# Mutating a minibinder against a Staphylococcus SRPBCC family protein

Target sequence: MEWEIVNLDIEFKVNASVEKVFEAWTEPKIFKQWLYTSKKTNKIAQNQFEINGEWEIVDEREGKTYKATGTYMDIVKPYKLMYSFKMPQFSDLEYIITIEFIDLENETQVKFN

Starting binder sequence: ERESERRREIRKINQELIPLLEKYVEEIEAGGDDFPSADKIYKVAIIRSLIRFIKFFEEEEEEEEQ

Predicted complex (target, then binder):
């Protein structure tokens, strides 16, 4: 089980347009508020938003540094993201995350796997 | 209106989903490991992020009104 990667197949809907949902995943000023770290901590976020570009969030709390980082492998704006994910302070293990955003007019279905 | 009812239905479903995701995190963490594996750490971080994302679109509007 040390290297077993279990796919997290989670689907849900949000009451927002696909453009707003995609922006929340890709705009550093927005995703630093919710992605991979605590909501109200002192965070640095960056995003080289292109295939092979790097994204990064650094969160410092209670004297410890938490970093999440990865590289974009596919981008189909505003419908699909595929990127690597790791937290290098814990492991060199990398996950591959695929997110699909389905436009349902005034709502969006998010498929995370 | 029907559109308003769909938005309420989605919020209701999400409010039921959040506790299920929170329970899943607790089950992962309840393994009793003093030194959790990277796989456990990554899953917890990911699932907590998804919970915060759902809340971001639903609760931020409420908080701004208060």
């Amino acid at each position: 089980m040390e290297w077993e990667i279990v796919n997290l197949d989670i689907e849900f809907k949000v009451n927002a347009s696909v453009e707003k949902v995609f922006e929340a995943w890709t705009e550093p000023k927005i995703f630093k508020q919710w992605l991979y770290t605590s909501k109200k901590t002192n965070k640095i976020a960056q995003n080289q938003f292109e295939i092979n570009g790097e994204w990064e969030i650094v969160d410092e709390r209670e004297g410890k540094t938490y970093k999440a980082t990865g590289t974009y492998m596919d981008i189909v704006k505003p419908y699909k993201l595929m990127y690597s994910f790791k937290m290098p302070q814990f492991s060199d293990l990398e996950y591959i995350i695929t997110i699909e955003f389905i436009d349902l007019e005034n709502e969006t279905q998010v498929k995370f796997n | 209106e029907r559109e308003s009812e769909r938005r309420r239905e989605i919020r209701k479903i999400n409010q039921e989903l959040i506790p299920l995701l929170e329970k899943y995190v607790e089950e992962i963490e309840a393994g009793g490991d003093d030194f959790p594996s990277a796989d456990k750490i990554y899953k917890v971080a990911i699932i907590r992020s998804l919970i915060r994302f759902i809340k971001f679109f639903e609760e931020e509007e409420e908080e701004e009104e208060q």

All structures and binding outcomes here are computed predictions, not measurements.

## Step 1

Q: The starting binder, our first template, receives E58I and E61Q. Neither glutamate, both in helix 2, has a steady target contact. Is the variant predicted to bind more tightly?

A: No, predicted binding is essentially unchanged, and the template stays. Ile58 makes no lasting contact. Gln61 touches and hydrogen-bonds to target Asn15, without evident benefit.

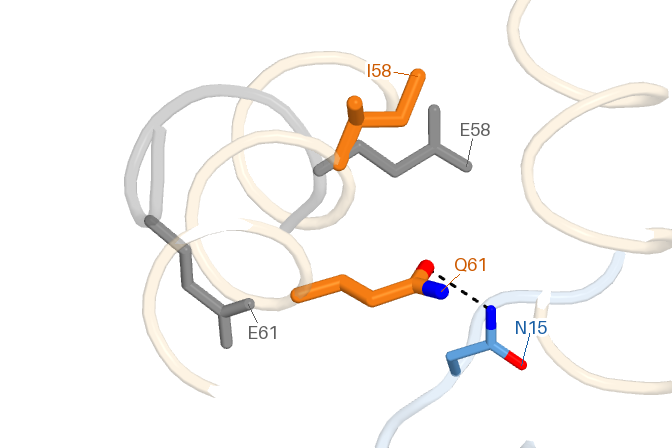
E61Q and E58I near target Asn15, with the old binder overlaid on the new pose; old side chains are gray, new ones orange and target residues blue. Only one of the repeated predictions is pictured each time, with dashes for its possible hydrogen bonds; the discussion ignores those that don't recur across predictions.

## Step 2

Q: R7Y and I10S change helix 1. Arg7 touches target Asn15 and makes a backbone hydrogen bond to it, while Ile10 lies against target Lys13, Val14, Asn15 and Glu107. Does predicted binding get worse or better?

A: Worse, most likely, so the template stays. Tyr7 has no steady contact, and Ser10 reaches only target Lys13. Either loss could loosen this end of the helix.

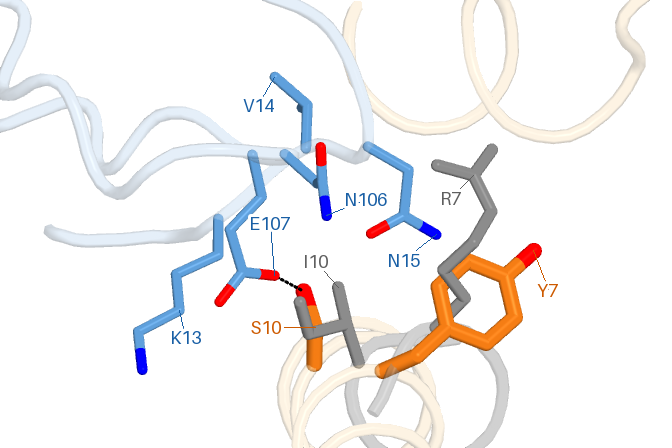
I10S and R7Y with target Lys13, Val14, Asn15 and Glu107.

## Step 3

Q: R6Q and L17K change helix 1, and F53M helix 2. Arg6 grazes target Glu107, Leu17 rests on target Phe12, and Phe53 sits among target Phe12, Val21, Trp25 and Trp34. Is the variant expected to bind less well?

A: Yes, less well in the model, and it is dropped. Gln6 grazes target Asn15, Lys17 trades its packing for a hydrogen bond to the target Glu11 backbone, and Met53 loses target Val21. Thinner hydrophobic coverage is a plausible cause.

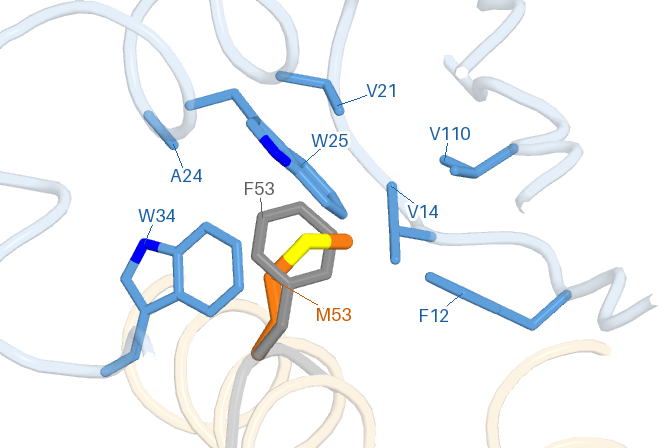
F53M with target Phe12, Val21, Trp25 and Trp34.

## Step 4

Q: E3L replaces a helix 1 glutamate hydrogen-bonded to target Asn106. Y42F replaces a helix 2 tyrosine that contacts target Phe85, Lys86, Met87, Leu93 and Tyr95 and hydrogen-bonds to the target backbone at Met87, Ser91 and Leu93. Is the predicted effect gain, loss or neutral?

A: Neutral, so the template stays. Leu3 touches target Asn106. Phe42, lacking the hydroxyl, loses the hydrogen bonds and lies against target Phe85, Tyr95 and Ile97. Nonpolar packing may suffice here.

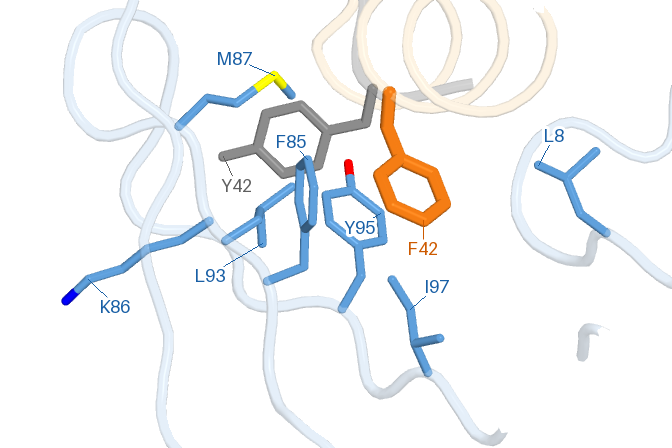
Y42F with target Phe85, Met87, Leu93, Tyr95 and Ile97.

## Step 5

Q: Helix 2 receives I41L, I54A and F57W. Ile41 touches target Phe90, Ile54 target Phe12, and Phe57 target Ala16, Val21 and Ala24. Is tighter binding predicted?

A: No, predicted binding is weaker, and the template stays. Leu41 keeps its partner and Trp57 adds target Val14 and Lys20, but Ala54 loses contact and binder Arg7 loses its backbone hydrogen bond. Uncovering target Phe12 or accommodating the bulky tryptophan could be responsible.

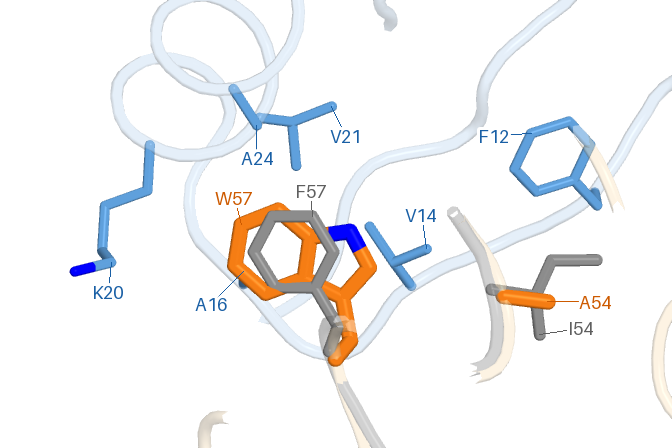
F57W and I54A with target Phe12, Ala16, Val21 and Ala24.

## Step 6

Q: In helix 2, Y42V removes the ring lying by target Phe85 and Tyr95, along with its hydroxyl, and E63A replaces a glutamate without steady contacts. Does modelled binding get worse or better?

A: Most likely neither, so the template stays. Val42 still touches target Phe85, Met87 and Tyr95. New contacts may offset the lost hydrogen bonds: binder Ile41, Ala45 and Phe56 reach target Met87, Tyr36 and Gln33, respectively.

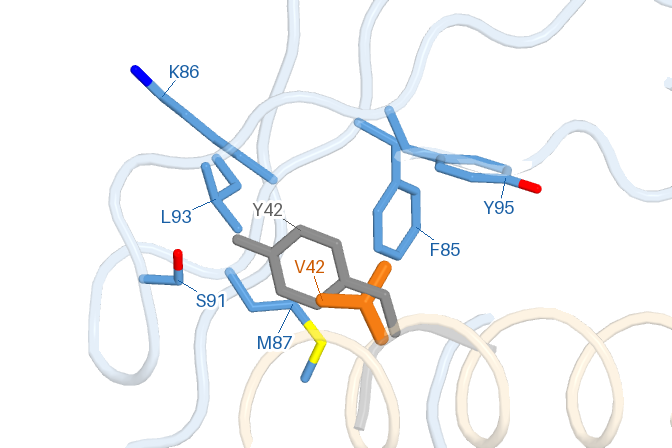
Y42V with target Phe85, Met87 and Tyr95.

## Step 7

Q: I46K and I54L change helix 2. Ile46 sits against target Leu8, Phe85, Tyr95 and Phe112, and Ile54 against target Phe12. Is the variant predicted to bind less well?

A: No, about as well, and the template stays. Leu54 keeps its partner. Lys46 touches target Phe112 and hydrogen-bonds to the target Leu8 backbone, which may make its charge tolerable among nonpolar neighbors.

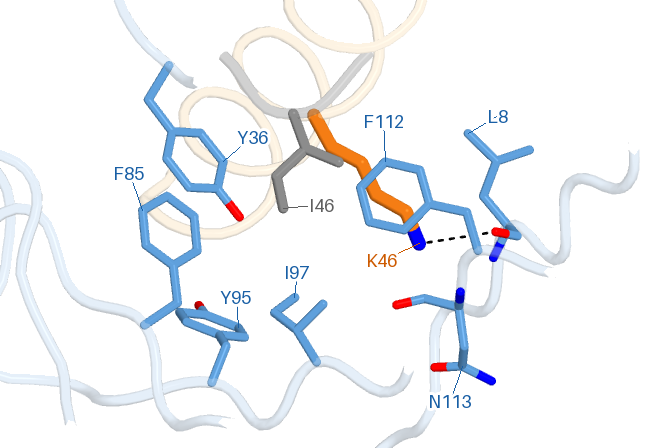
I46K with target Leu8, Phe85, Tyr95 and Phe112.

## Step 8

Q: D33G replaces a loop aspartate without steady contacts, and F53I replaces the helix 2 ring among target Phe12, Val21, Trp25 and Trp34. Gain, loss or neutral for predicted binding?

A: Gain, and both mutations enter the template. Ile53 gives up target Val21 but keeps the aromatic partners, and binder Ile46 now reaches target Tyr36. A compact, branched side chain may fit better between the rings, although a more flexible glycine loop could also contribute.

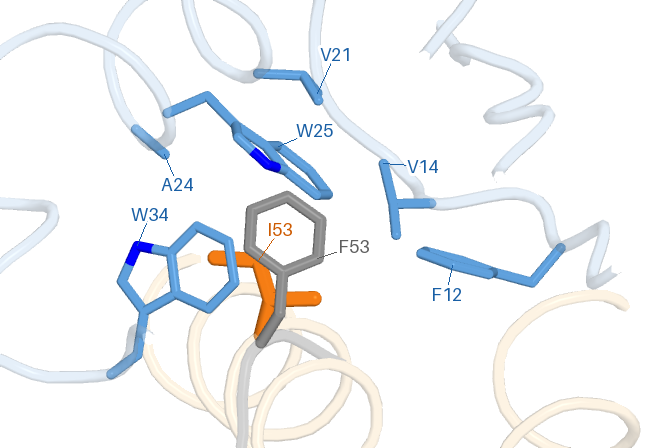
F53I with target Phe12, Val21, Trp25 and Trp34.

## Step 9

Q: D39N and E61Q turn two helix 2 acids into amides. Asp39 hydrogen-bonds to target Tyr95 through backbone and side chain, and in this template Glu61 touches and hydrogen-bonds to target Asn15. Is the variant expected to bind more tightly?

A: No, predicted binding is essentially unchanged, and the template stays. Both amides preserve these contacts, suggesting that neither site needs a negative charge.

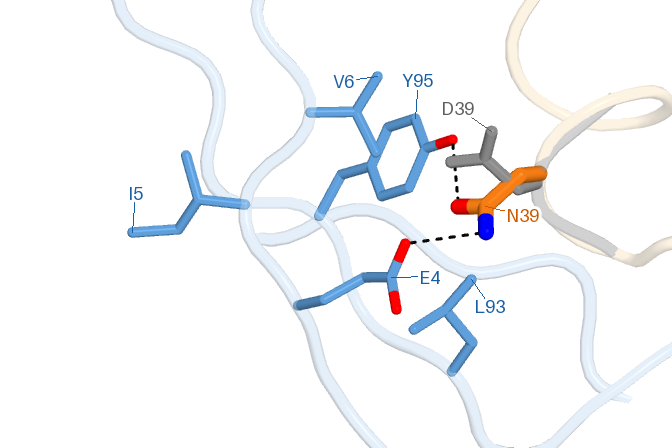
D39N with target Ile5, Leu93 and Tyr95.

## Step 10

Q: E27D shortens a helix 1 glutamate with no steady contact, while D39N again alters the partner of target Tyr95. Does computed binding get worse or better?

A: Most likely neither, and neither mutation is kept. Asp27 also lacks a steady contact and Asn39 retains the hydrogen bonds, so the target probably meets much the same surface.

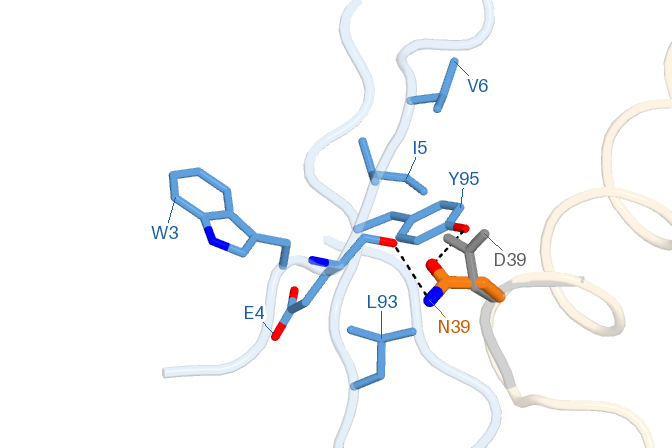
D39N with target Trp3, Ile5 and Tyr95.

## Step 11

Q: Helix 2 receives S49M and I53K. Ser49 touches target Trp34 and Leu35 and hydrogen-bonds to the target Tyr36 backbone; Ile53 contacts target Phe12, Trp25 and Trp34. Is the variant predicted to bind less well?

A: Yes, less well, so the template stays. Met49 loses the hydrogen bond and meets target Trp25 and Phe112 instead. Lys53 bonds to the target Ala24 backbone but leaves target Phe12. Both the lost serine bond and a charge in a hydrophobic pocket may be costly.

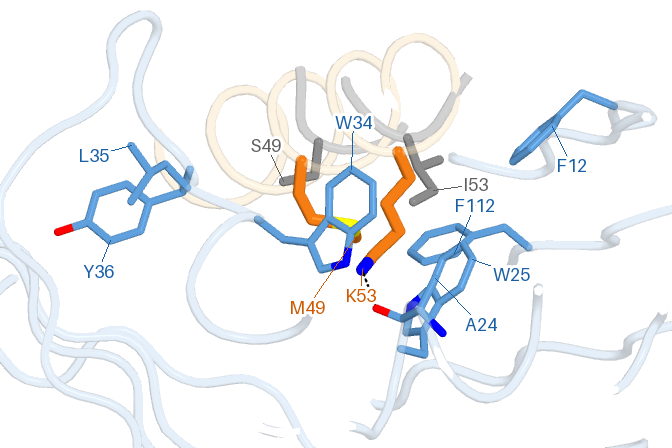
I53K and S49M with target Phe12, Trp25, Trp34 and Tyr36.

## Step 12

Q: R11P changes helix 1, where Arg11 grazes target Asn15. K43E and I53Y change helix 2, where Lys43 touches target Ile5 and Leu8, bonding to the former's backbone, and Ile53 occupies the aromatic pocket. Is the predicted effect gain, loss or neutral?

A: A large loss, and the template stays. Pro11 has no steady contact, Glu43 keeps only target Leu8, and Tyr53 adds hydrogen bonds to target Trp25 and the Val21 backbone. Binder Glu3 and Arg7 lose their hydrogen bonds to the target. Proline may distort helix 1, though the other mutations could share the blame.

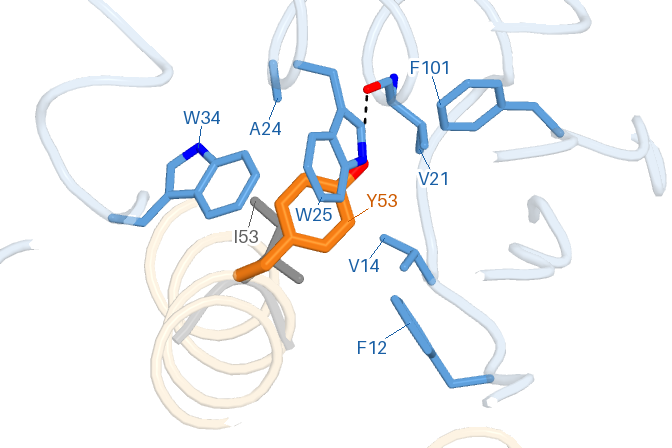
I53Y with target Phe12, Val21, Trp25 and Trp34.

## Step 13

Q: R7F replaces the helix 1 arginine bonded to target Asn15. F57Y adds a hydroxyl to the helix 2 ring lying on target Val14, Ala16, Lys20, Val21 and Ala24. Is tighter binding predicted?

A: No, predicted binding is weaker, and the variant is dropped. Phe7 still touches target Asn15 but loses the hydrogen bond, and binder Glu61 lets go of that residue. Tyr57 bonds to the target Lys20 backbone but packs less widely. Either change could explain the decline.

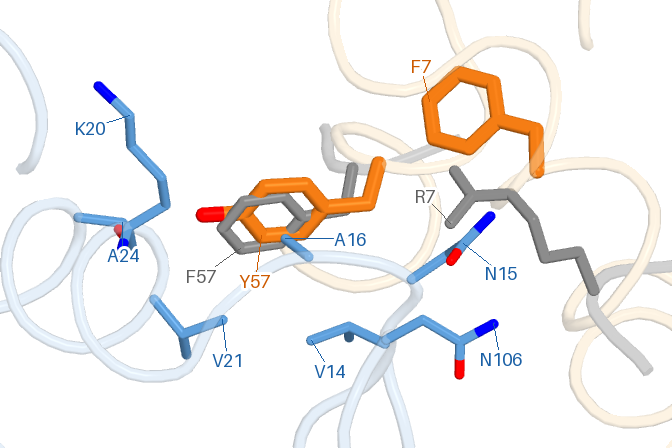
F57Y and R7F with target Asn15, Lys20, Val21 and Ala24.

## Step 14

Q: E3L and Y24M change helix 1, and F35L the loop. Glu3 touches and hydrogen-bonds to target Asn106, Tyr24 brushes target Trp3 and Leu8, and Phe35 has no steady contact. Does predicted binding get worse or better?

A: Better, most likely, and all three mutations join the template. Leu3 rests against target Asn106, Met24 brushes target Leu8, and Leu35 has no lasting partner. These contacts do not explain the gain.

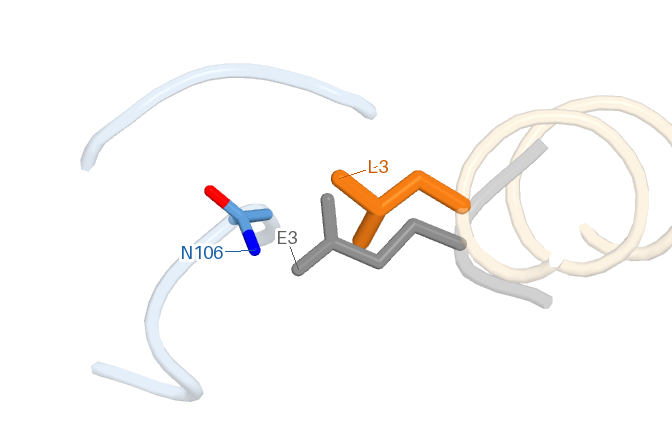
E3L with target Asn106.

## Step 15

Q: Helix 2 receives R52Y and I53F. Arg52 touches target Trp34 and Ser38 and hydrogen-bonds to the target backbone at Trp34 and Thr37; Ile53 contacts target Phe12, Trp25 and Trp34. Is the variant expected to bind less well?

A: Yes, less well, so the template stays. Tyr52 keeps the packing but loses the hydrogen bonds, while Phe53 regains target Val21. Losing arginine's hydrogen-bond donors probably hurts, and restoring the ring may undo the gain of step 8.

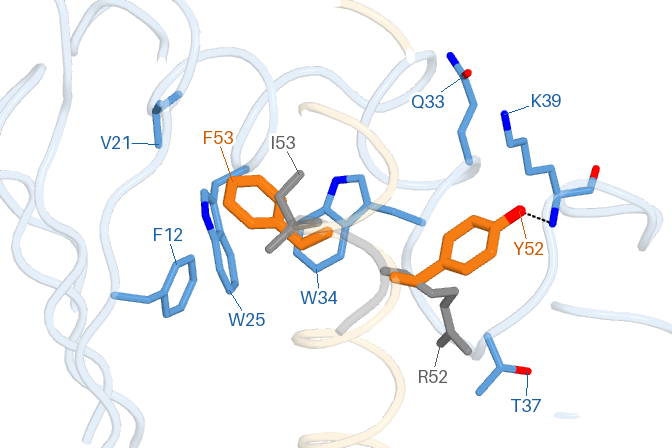
I53F and R52Y with target Phe12, Trp25, Trp34 and Thr37.

## Step 16

Q: V44I and I46E change helix 2. Val44 has no steady contact, while Ile46 touches target Leu8, Tyr36, Phe85, Tyr95 and Phe112. Gain, loss or neutral for modelled binding?

A: Neutral, and the template stays. Ile44 finds no steady partner, and Glu46 keeps only target Phe85 and Phe112. As with lysine in step 7, the side chain's nonpolar stem may supply enough packing.

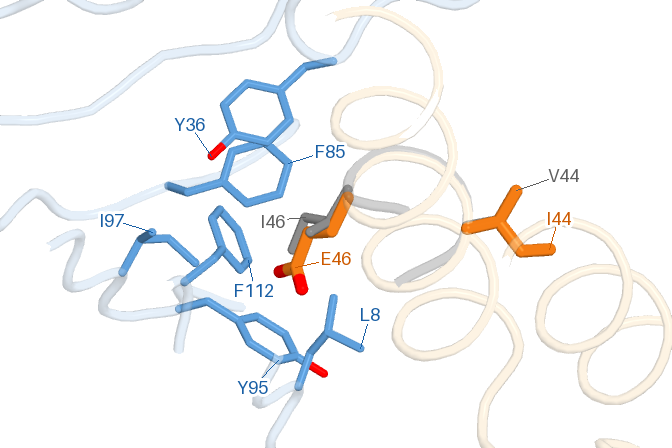
I46E and V44I with target Leu8, Phe85, Tyr95 and Phe112.

## Step 17

Q: G32K replaces a loop glycine without steady contacts, and I46E again replaces the isoleucine among target Leu8, Tyr36, Phe85, Tyr95 and Phe112. Is the variant predicted to bind more tightly?

A: Yes, more tightly, and it becomes the template. Lys32 lies against target Trp3 and hydrogen-bonds to its backbone, and binder Glu27 also bonds to that tryptophan. Glu46 has the same partners as in the neutral step 16, so the new loop contact is the likelier cause, although G32K is never tested alone.

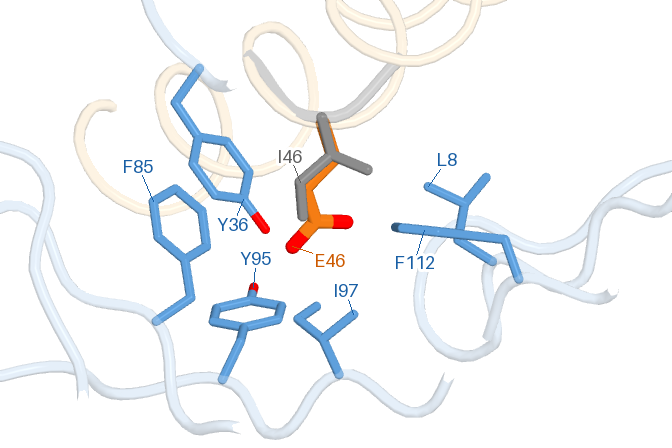
I46E with target Tyr36, Phe85 and Phe112.

## The final design

The best design comes from step 17 and carries E3L, Y24M, G32K, D33G, F35L, I46E and F53I. It is predicted to bind far better than the start, and its interface is modelled with confidence.

Final binder sequence: ERLSERRREIRKINQELIPLLEKMVEEIEAGKGDLPSADKIYKVAEIRSLIRIIKFFEEEEEEEEQ

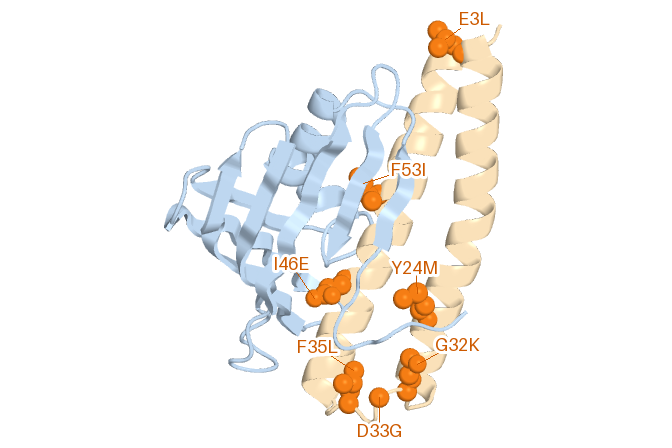
The final complex, with the target pale blue, the binder pale orange and side chains that differ from the start as orange spheres.

## What this target wants from a binder

Because the mutations come in groups, preferences at single positions are inferences.

The predictions favor a hydrophobic face on helix 2. Binder Leu50, Ile53 and Ile54, helped by Leu17 from helix 1, surround target Phe12. Isoleucine looks best at position 53, beside target Trp25 and Trp34, and phenylalanine at 57, over target Val21 and Ala24.

They also favor hydrogen bonds to the target backbone, from a small serine at binder position 49 and a long arginine at 52. On helix 1, Arg7, Ile10 and the untested Asn14 hold the target from Lys13 to Asn15. Binder Lys32 and Glu27 extend the interface to target Trp3.

Some well-connected binder positions are permissive. Position 42 accepts tyrosine, phenylalanine or valine, 46 accepts isoleucine, lysine or glutamate, and 39 and 61 take an acid or its amide.

In the binder, the predictions argue against proline within helix 1, aromatic replacements for Arg7 or Arg52, shrinking Ile10 or Ile54, lysine at 17 and methionine at 49. Variants with methionine, lysine or tyrosine at 53, or tryptophan or tyrosine at 57, also fare worse, even when they add contacts.